User: How can an antibody grip a site where a small hydrophobic patch lies among asparagines, on helices joined by a short loop? The target is ribosomal protein uL22 from Mycoplasma mobile, and the binder is an Fv.

Target: MESRATVKVQRISARKARLVADLIRYKSANDALSILYNTNKKASALFIKLLNSAVANAINNHGMNNEKLVVEKVLVNEGPTLKRFQPRSQGRAYSIFKRTSHLEIVLKEK

Starting design: VH: DVQLQESGPSLVKPSQTLSLTCSVTGDSISSRLWSWIRKFPGNRLEYMGYVNSRGNAVYNPSLKSRISITRDTSKNQYYLDLNSVTTEDTATYYCANYPQAYWGQGTLVTVSA VL: DIVLTQSPATLSVTPGNSVSLSCRASQSLQFLVHWYQQKSHESPRLLIKFTDTLASGIPSRFSGSGSGTDFTLSINSVETEDFGMYFCQQVFTINRTFGGGTKLEIK

Modelled complex:
Amino acid sequence: MESRATVKVQRISARKARLVADLIRYKSANDALSILYNTNKKASALFIKLLNSAVANAINNHGMNNEKLVVEKVLVNEGPTLKRFQPRSQGRAYSIFKRTSHLEIVLKEK
Amino acid sequence: DVQLQESGPSLVKPSQTLSLTCSVTGDSISSRLWSWIRKFPGNRLEYMGYVNSRGNAVYNPSLKSRISITRDTSKNQYYLDLNSVTTEDTATYYCANYPQAYWGQGTLVTVSA
Amino acid sequence: DIVLTQSPATLSVTPGNSVSLSCRASQSLQFLVHWYQQKSHESPRLLIKFTDTLASGIPSRFSGSGSGTDFTLSINSVETEDFGMYFCQQVFTINRTFGGGTKLEIK
């Protein structure tokens, strides 16, 4: 039995997100949360929110024991690249590309 | 709307088994998790356990040797059996979904000789 | 075993004023605390899930906060219908332990 949480179109590159994802994969949910709080990266805040959502789903939907939850999967997929134009002096603008990612955590009870 | 109703005896003798039924209307019991909670005299609440959507139960460890929670999907009911009761099991028993958003009215069960 | 200590045991308040009810845990619960209200002769009612998420149909004057070992239920501008018992519950372990409750009564 598994619990999932997914967020889409997050303003983080997949490469940067995967670095943090690798830190928490296969950890207990409690250890993963501790790792994320002690990791000073933009992706850590996103994964904290996502992990808490997956834990809440596990407890709320399946009655799982929080002490037995393990991060089975952490999925990072590339989302759309957002193109922005930033105005500059003399009427000139240039393109800024903002990568996004889709993030998913899957928990299971061991 | 989901509604829950406890039924069963109001008086049980010590050493007997306390058996309660929760009848659920407004949803299928196979779509949710279902709990038993009791309230002792003096406003102390105790979570007793639940049965999940696949019919497996999880119990409060303090009750594990005495408690059974089962269900009958054809009757849309789930059940509490508490063995070897004592006067300390006197309480108001509630059925509720998990997480406890919908509660029954509660039924007082007195354990007395 | 996890112990939840609610304080104060009784809180007297004049309607219209705001109050905060405390729940303190014997170990970290992260965010895994629920809050319930029980009025006289009624079944408990879920108010707050997971520290700060308002349950369906609960007025916005109720709110929750906290983390770790300290959790707070706040009621902004108490109404006469709010008087009764309030319980916190940990959902960190399968025991799902309740606190001893706080009675909110009219001053």
């Amino acid at each position: 039995m598994e619990s999932r949480a997914t967020v889409k179109v997050q303003r983080i590159s997949a490469r940067k997100a995967r670095l943090v994802a690798d830190l928490i994969r296969y950890k207990s949910a409690n250890d993963a949360l501790s790792i994320l709080y002690n990791t000073n990266k933009k992706a850590s805040a996103l994964f904290i929110k996502l992990l808490n959502s997956a834990v809440a789903n596990a407890i709320n939907n399946h009655g799982m024991n929080n002490e037995k939850l393990v991060v089975e999967k952490v999925l990072v997929n590339e989302g759309p690249t957002l193109k922005r134009f930033q105005p500059r002096s003399q009427g000139r603008a240039y393109s800024i590309f903002k990568r996004t990612s889709h993030l998913e955590i899957v928990l299971k009870e061991k | 709307d989901v509604q829950l109703q406890e039924s069963g005896p109001s008086l049980v003798k010590p050493s007997q088994t306390l058996s309660l039924t929760c009848s659920v209307t407004g949803d299928s019991i196979s779509s949710r998790l279902w709990s038993w909670i009791r309230k002792f005299p003096g406003n102390r609440l105790e979570y007793m356990g639940y049965v999940n959507s696949r019919g497996n139960a999880v119990y409060n460890p303090s009750l594990k040797s005495r408690i059974s929670i089962t269900r009958d999907t054809s009757k849309n009911q789930y059940y509490l059996d508490l063995n070897s009761v004592t006067t300390e099991d006197t309480a108001t028993y509630y059925c509720a979904n998990y997480p406890q958003a919908y509660w029954g009215q509660g039924t007082l069960v007195t354990v007395s000789a | 075993d996890i112990v939840l200590t609610q304080s104060p045991a009784t809180l007297s308040v004049t309607p219209g004023n705001s109050v905060s009810l405390s729940c303190r845990a014997s170990q970290s619960l992260q965010f895994l605390v629920h809050w319930y209200q029980q009025k006289s002769h009624e079944s408990p009612r879920l108010l707050i899930k997971f520290t700060d998420t308002l349950a369906s149909g609960i007025p916005s004057r109720f709110s929750g906060s906290g983390s770790g070992t300290d959790f707070t239920l706040s009621i902004n501008s108490v109404e006469t219908e709010d008087f009764g018992m309030y319980f916190c519950q940990q959902v960190f372990t399968i025991n799902r332990t309740f606190g001893g409750g706080t009675k909110l009564e009219i001053k």

Expert: It has to cover the patch while satisfying the polar groups around it. Initially, the light chain covers target Val55, Ala56 and Ile59, and both chains meet the loop around target Gly63. Binder residues carry H: or L:, target residues have no prefix, and numbering is sequential along each chain. All structures and outcomes here are computed, not measured. Each mutant is compared with the baseline, the best design so far.

User: What does H:p.Tyr50Asp do in CDR-H2?

Expert: Predicted affinity falls sharply. The tyrosine rests against Gly63 and hydrogen-bonds to its backbone, whereas the mutant has no reliable pose. Aspartate is probably too short to do either job.

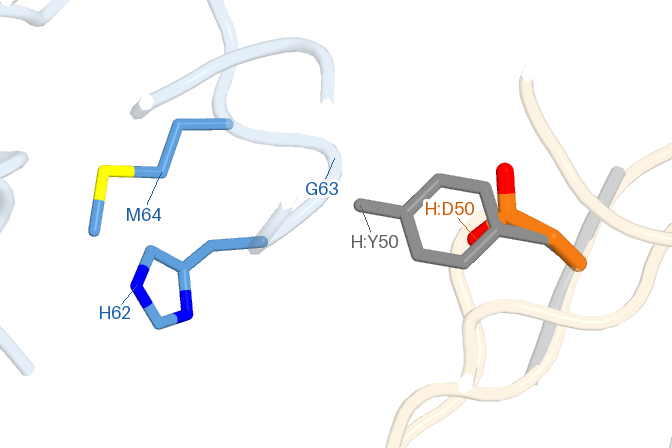
H:p.Tyr50Asp is overlaid on the baseline pose near His62, Gly63 and Met64, with the old side chain gray, the new one orange and target residues blue. These views use one predicted model apiece and draw its polar contacts as dashes; some don't hold up in repeat predictions, and the text doesn't count them.

User: And L:p.Gln30Thr with L:p.Phe92Tyr?

Expert: Predicted affinity rises, making this the baseline. In CDR-L1, threonine keeps glutamine's contact with Leu33 but gives up its hydrogen bond to Asn30. In CDR-L3, tyrosine keeps phenylalanine's contacts with Asn66 and Glu67, and also touches and hydrogen-bonds to Asn30. The added hydroxyl plausibly takes over that bond, though neither edit can be credited alone.

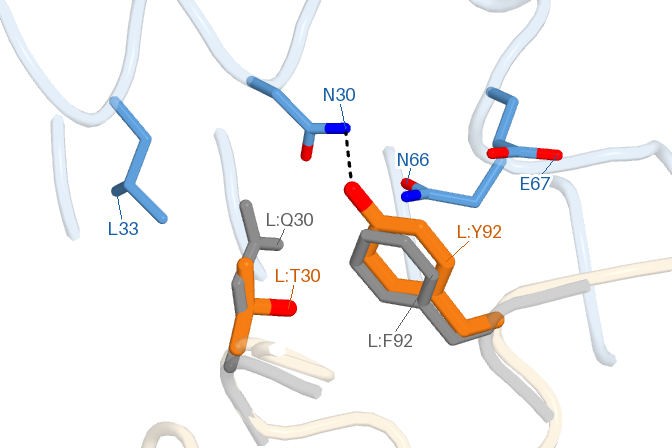
L:p.Gln30Thr and L:p.Phe92Tyr appear with Asn30, Leu33, Asn66 and Glu67.

User: What about H:p.Leu33Asp in CDR-H1?

Expert: There is a steep fall in predicted affinity. Leucine lies against Asn61 and His62; with aspartate, the complex cannot be placed confidently. Shielding a charge from water here may be costly.

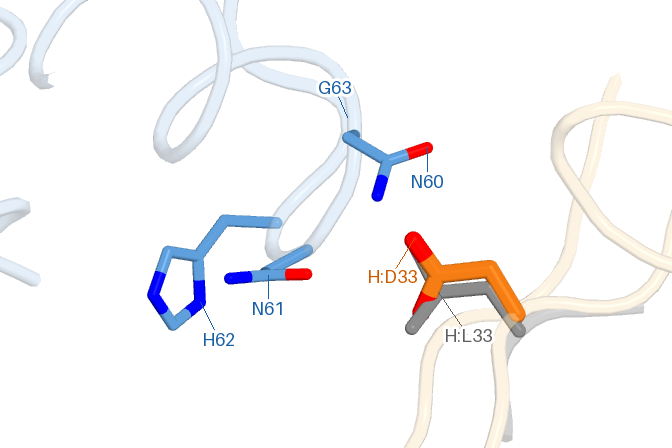
H:p.Leu33Asp is overlaid on the baseline pose beside Asn60, Asn61, His62 and Gly63.

User: How does L:p.Thr93Ile fare in CDR-L3?

Expert: Predicted affinity falls. Threonine only grazes Asn65 and Glu67, while isoleucine presses against Glu67. Losing a small polar side chain may suit this polar edge poorly.

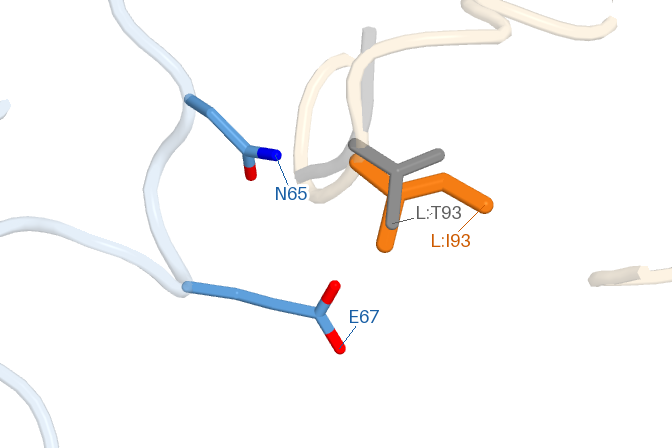
L:p.Thr93Ile is shown with Asn65 and Glu67.

User: What follows from L:p.Phe50Leu in CDR-L2?

Expert: This mutant's predicted affinity falls. Phenylalanine spans Ala56, Ile59 and Asn60, but leucine reaches only Ala56. L:Leu32 also loses Ile59, although H:Tyr98 gains packing there. The broad ring seems to cover this helix better.

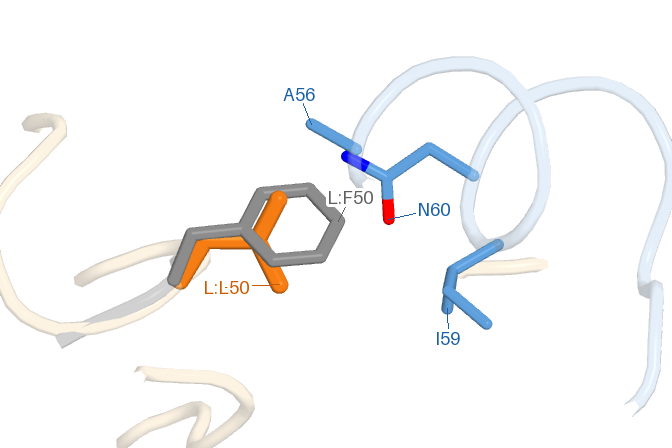
L:p.Phe50Leu is shown with Ala56, Ile59 and Asn60.

User: And L:p.Tyr92Glu?

Expert: Predicted affinity falls a long way. Tyrosine links Asn30, Asn66 and Glu67, while glutamate yields no dependable pose. Losing the ring probably hurts, and a negative charge near Glu67 may add to the cost.

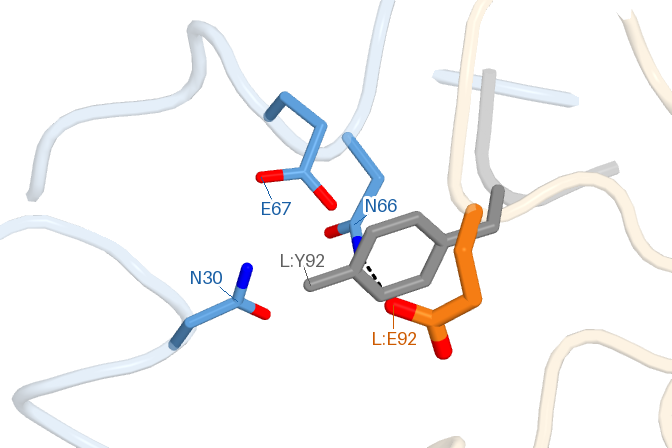
L:p.Tyr92Glu appears with Asn30, Asn66 and Glu67.

User: What happens with L:p.Gln27Tyr plus L:p.Phe50Asn?

Expert: Together they make predicted affinity fall sharply. Neither residue at L:27 contacts the target consistently, and L:Asn50 merely brushes Ala56 and Asn60. L:His34 gains a hydrogen bond to Asn60, but H:Pro99 loses Asn60 and L:Tyr92 loses Glu67. The missing phenylalanine is the likelier cause, given the leucine result, though the pairing prevents certainty.

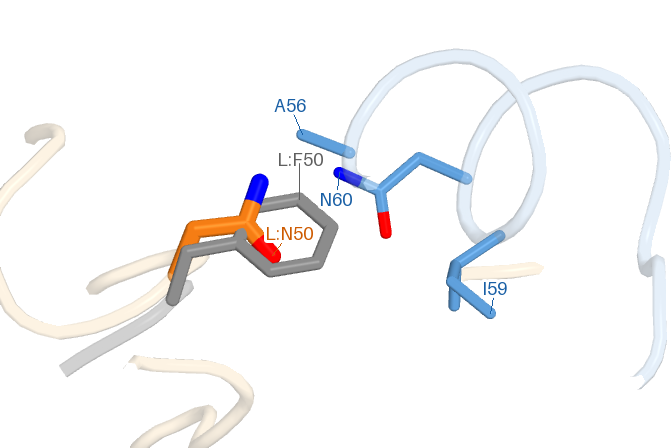
L:p.Phe50Asn is drawn with Ala56, Ile59 and Asn60.

User: How about H:p.Tyr98Asn with L:p.Leu32Ile?

Expert: Again predicted affinity falls steeply, and no trustworthy pose emerges. In the baseline, H:Tyr98 in CDR-H3 hydrogen-bonds to the Ile59 backbone and touches Asn60 and Gly63, while L:Leu32 meets Val55, Ile59 and Asn66. Removing the ring or shifting the leucine's branch point could each disturb this central region.

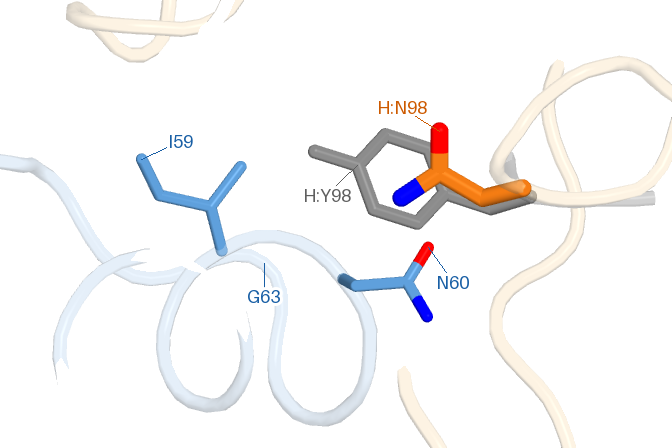
H:p.Tyr98Asn is overlaid on the baseline pose near Ile59, Asn60 and Gly63.

User: And H:p.Arg54Asn with H:p.Pro99Gly?

Expert: Predicted affinity holds about level, so the baseline stays. H:54 has no lasting target contact with either residue, and glycine only skims Asn60, which proline rests against. L:Tyr92 trades packing on Asn66 for a backbone hydrogen bond, H:Tyr98 loses its bond to Ile59, and L:Val91 loses Ile59 too. The contacts do not explain why this balances out.

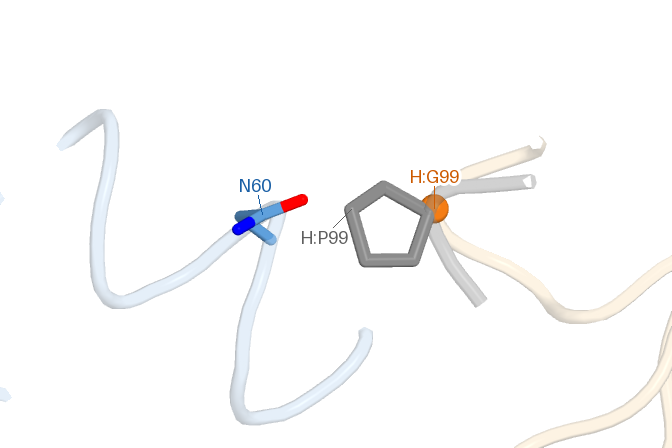
H:p.Pro99Gly is shown beside Asn60.

User: What does L:p.Thr93Asp do?

Expert: Predicted affinity falls. Where threonine makes only glancing contact, aspartate sits against Glu67, bringing like charges together. H:Arg54 picks up Met1, and H:Tyr98 swaps its Ile59 hydrogen bond for packing. Repulsion may contribute, but isoleucine's result suggests a broader preference for a small, neutral, polar residue.

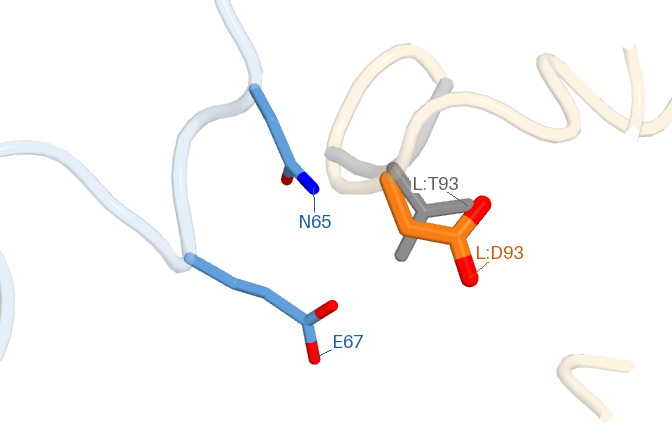
L:p.Thr93Asp appears with Asn65 and Glu67.

User: What about L:p.Thr30Asn with L:p.Tyr92Gln?

Expert: The fall in predicted affinity is large. Asparagine loosens threonine's contact with Leu33. Glutamine touches Asn66 and bonds to it backbone to backbone, but loses tyrosine's hold on Asn30 and Glu67. Either edit could contribute.

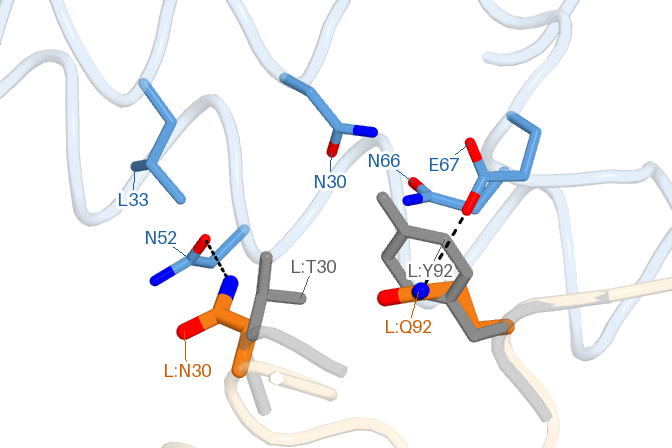
L:p.Thr30Asn and L:p.Tyr92Gln are drawn with Asn30, Leu33, Asn52, Asn66 and Glu67.

User: And H:p.Tyr98Trp with L:p.Thr93Tyr?

Expert: For this pair, predicted affinity falls. Tryptophan contacts Ile59 and Asn60, leaves Gly63, and bonds to the backbone of Asn60 instead of Ile59. L:Tyr93 settles against Glu67, which L:Tyr92 loses. The added bulk may displace useful contacts, but the edits' effects cannot be separated.

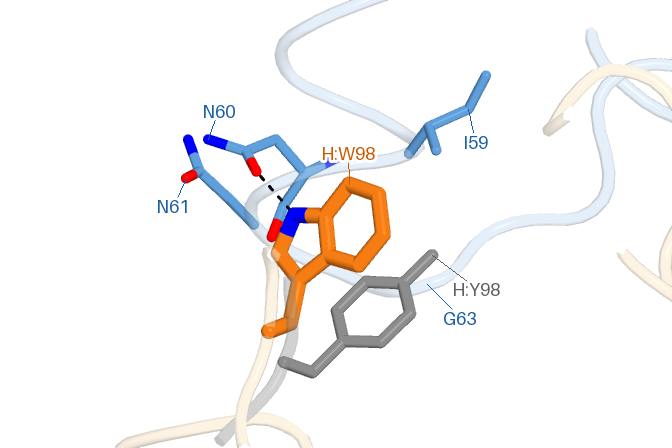
H:p.Tyr98Trp is shown with Ile59, Asn60, Asn61 and Gly63.

User: How does L:p.Tyr92Lys compare?

Expert: Predicted affinity falls sharply. Like glutamine, lysine keeps Asn66 and forms a backbone bond with it, but loses Asn30 and Glu67. With acidic, neutral and basic replacements all faring badly, tyrosine's shape and hydroxyl probably matter more than charge.

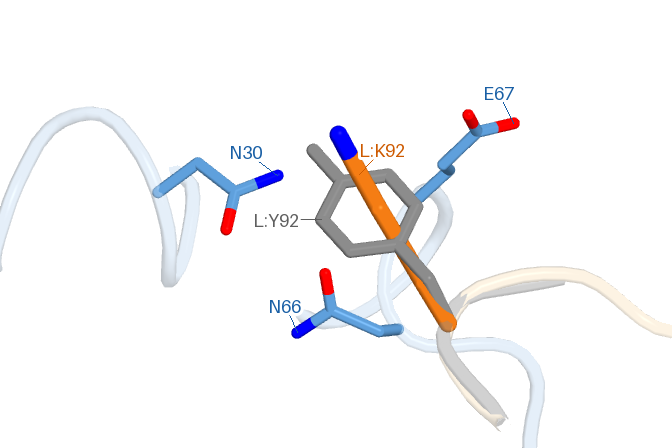
L:p.Tyr92Lys appears with Asn30, Asn66 and Glu67.

User: What does H:p.Tyr98His do?

Expert: Predicted affinity rises, and this becomes the baseline. Histidine keeps the Ile59 backbone bond and the Asn60 contact while releasing Gly63. L:Tyr92 exchanges packing on Asn66 for a backbone hydrogen bond. A compact polar ring may fit this helix end better, though the contacts alone do not establish why.

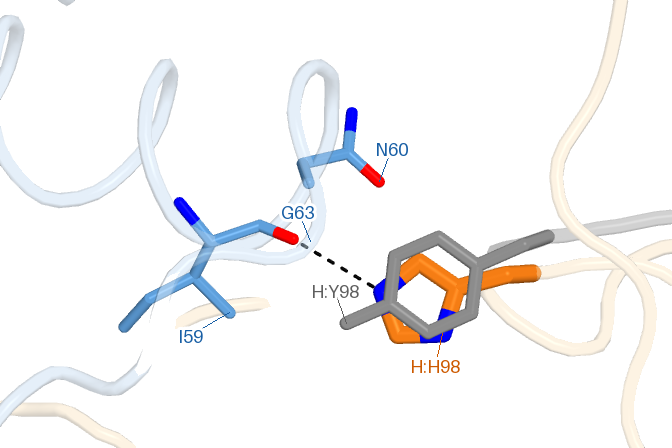
H:p.Tyr98His is drawn with Ile59, Asn60 and Gly63.

User: And H:p.Pro99Ala?

Expert: Here predicted affinity rises, so the edit is kept. Alanine rests against Asn60 just as proline does, leaving the gain unexplained by contacts. It may relax CDR-H3 while preserving a contact that glycine barely makes.

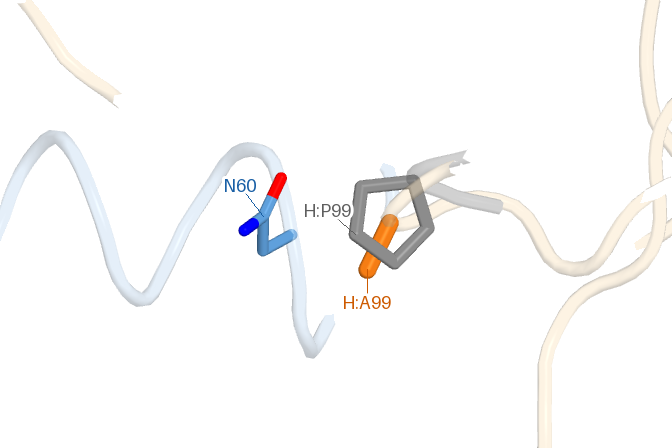
H:p.Pro99Ala is shown beside Asn60.

User: Which design is best overall?

Expert: The one combining L:p.Gln30Thr, L:p.Phe92Tyr, H:p.Tyr98His and H:p.Pro99Ala. Its predicted affinity is far above the start's, and its interface is modelled with confidence.

Final design: VH: DVQLQESGPSLVKPSQTLSLTCSVTGDSISSRLWSWIRKFPGNRLEYMGYVNSRGNAVYNPSLKSRISITRDTSKNQYYLDLNSVTTEDTATYYCANHAQAYWGQGTLVTVSA VL: DIVLTQSPATLSVTPGNSVSLSCRASQSLTFLVHWYQQKSHESPRLLIKFTDTLASGIPSRFSGSGSGTDFTLSINSVETEDFGMYFCQQVYTINRTFGGGTKLEIK

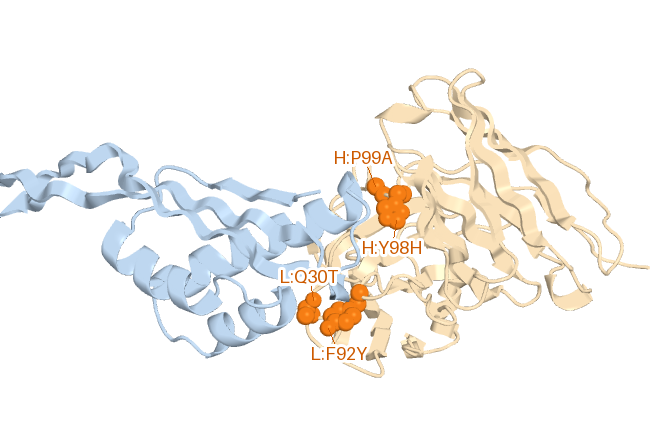
The whole final complex has the target pale blue, the binder pale orange and side chains that differ from the start as orange spheres.

User: What does this target want from a binder?

Expert: The predictions favor hydrophobic cover for the helix spanning Asn52 to Asn60, supplied by L:Phe31, L:Leu32 and especially the ring of L:Phe50. Around it, they favor hydrogen-bonding rings: H:Tyr50 for the Gly63 backbone, compact H:His98 for the Ile59 backbone, and L:Tyr92 for Asn30, with further contacts at Asn66 and Glu67. Small side chains suit the neighboring positions, with H:Ala99 at Asn60, L:Thr30 at Leu33 and L:Thr93 at Glu67, while L:Ile94 meets Asn65.

They disfavor aspartate at H:33 or H:50, acidic residues near Glu67, extra bulk at L:93, and giving up the rings at L:50 or L:92.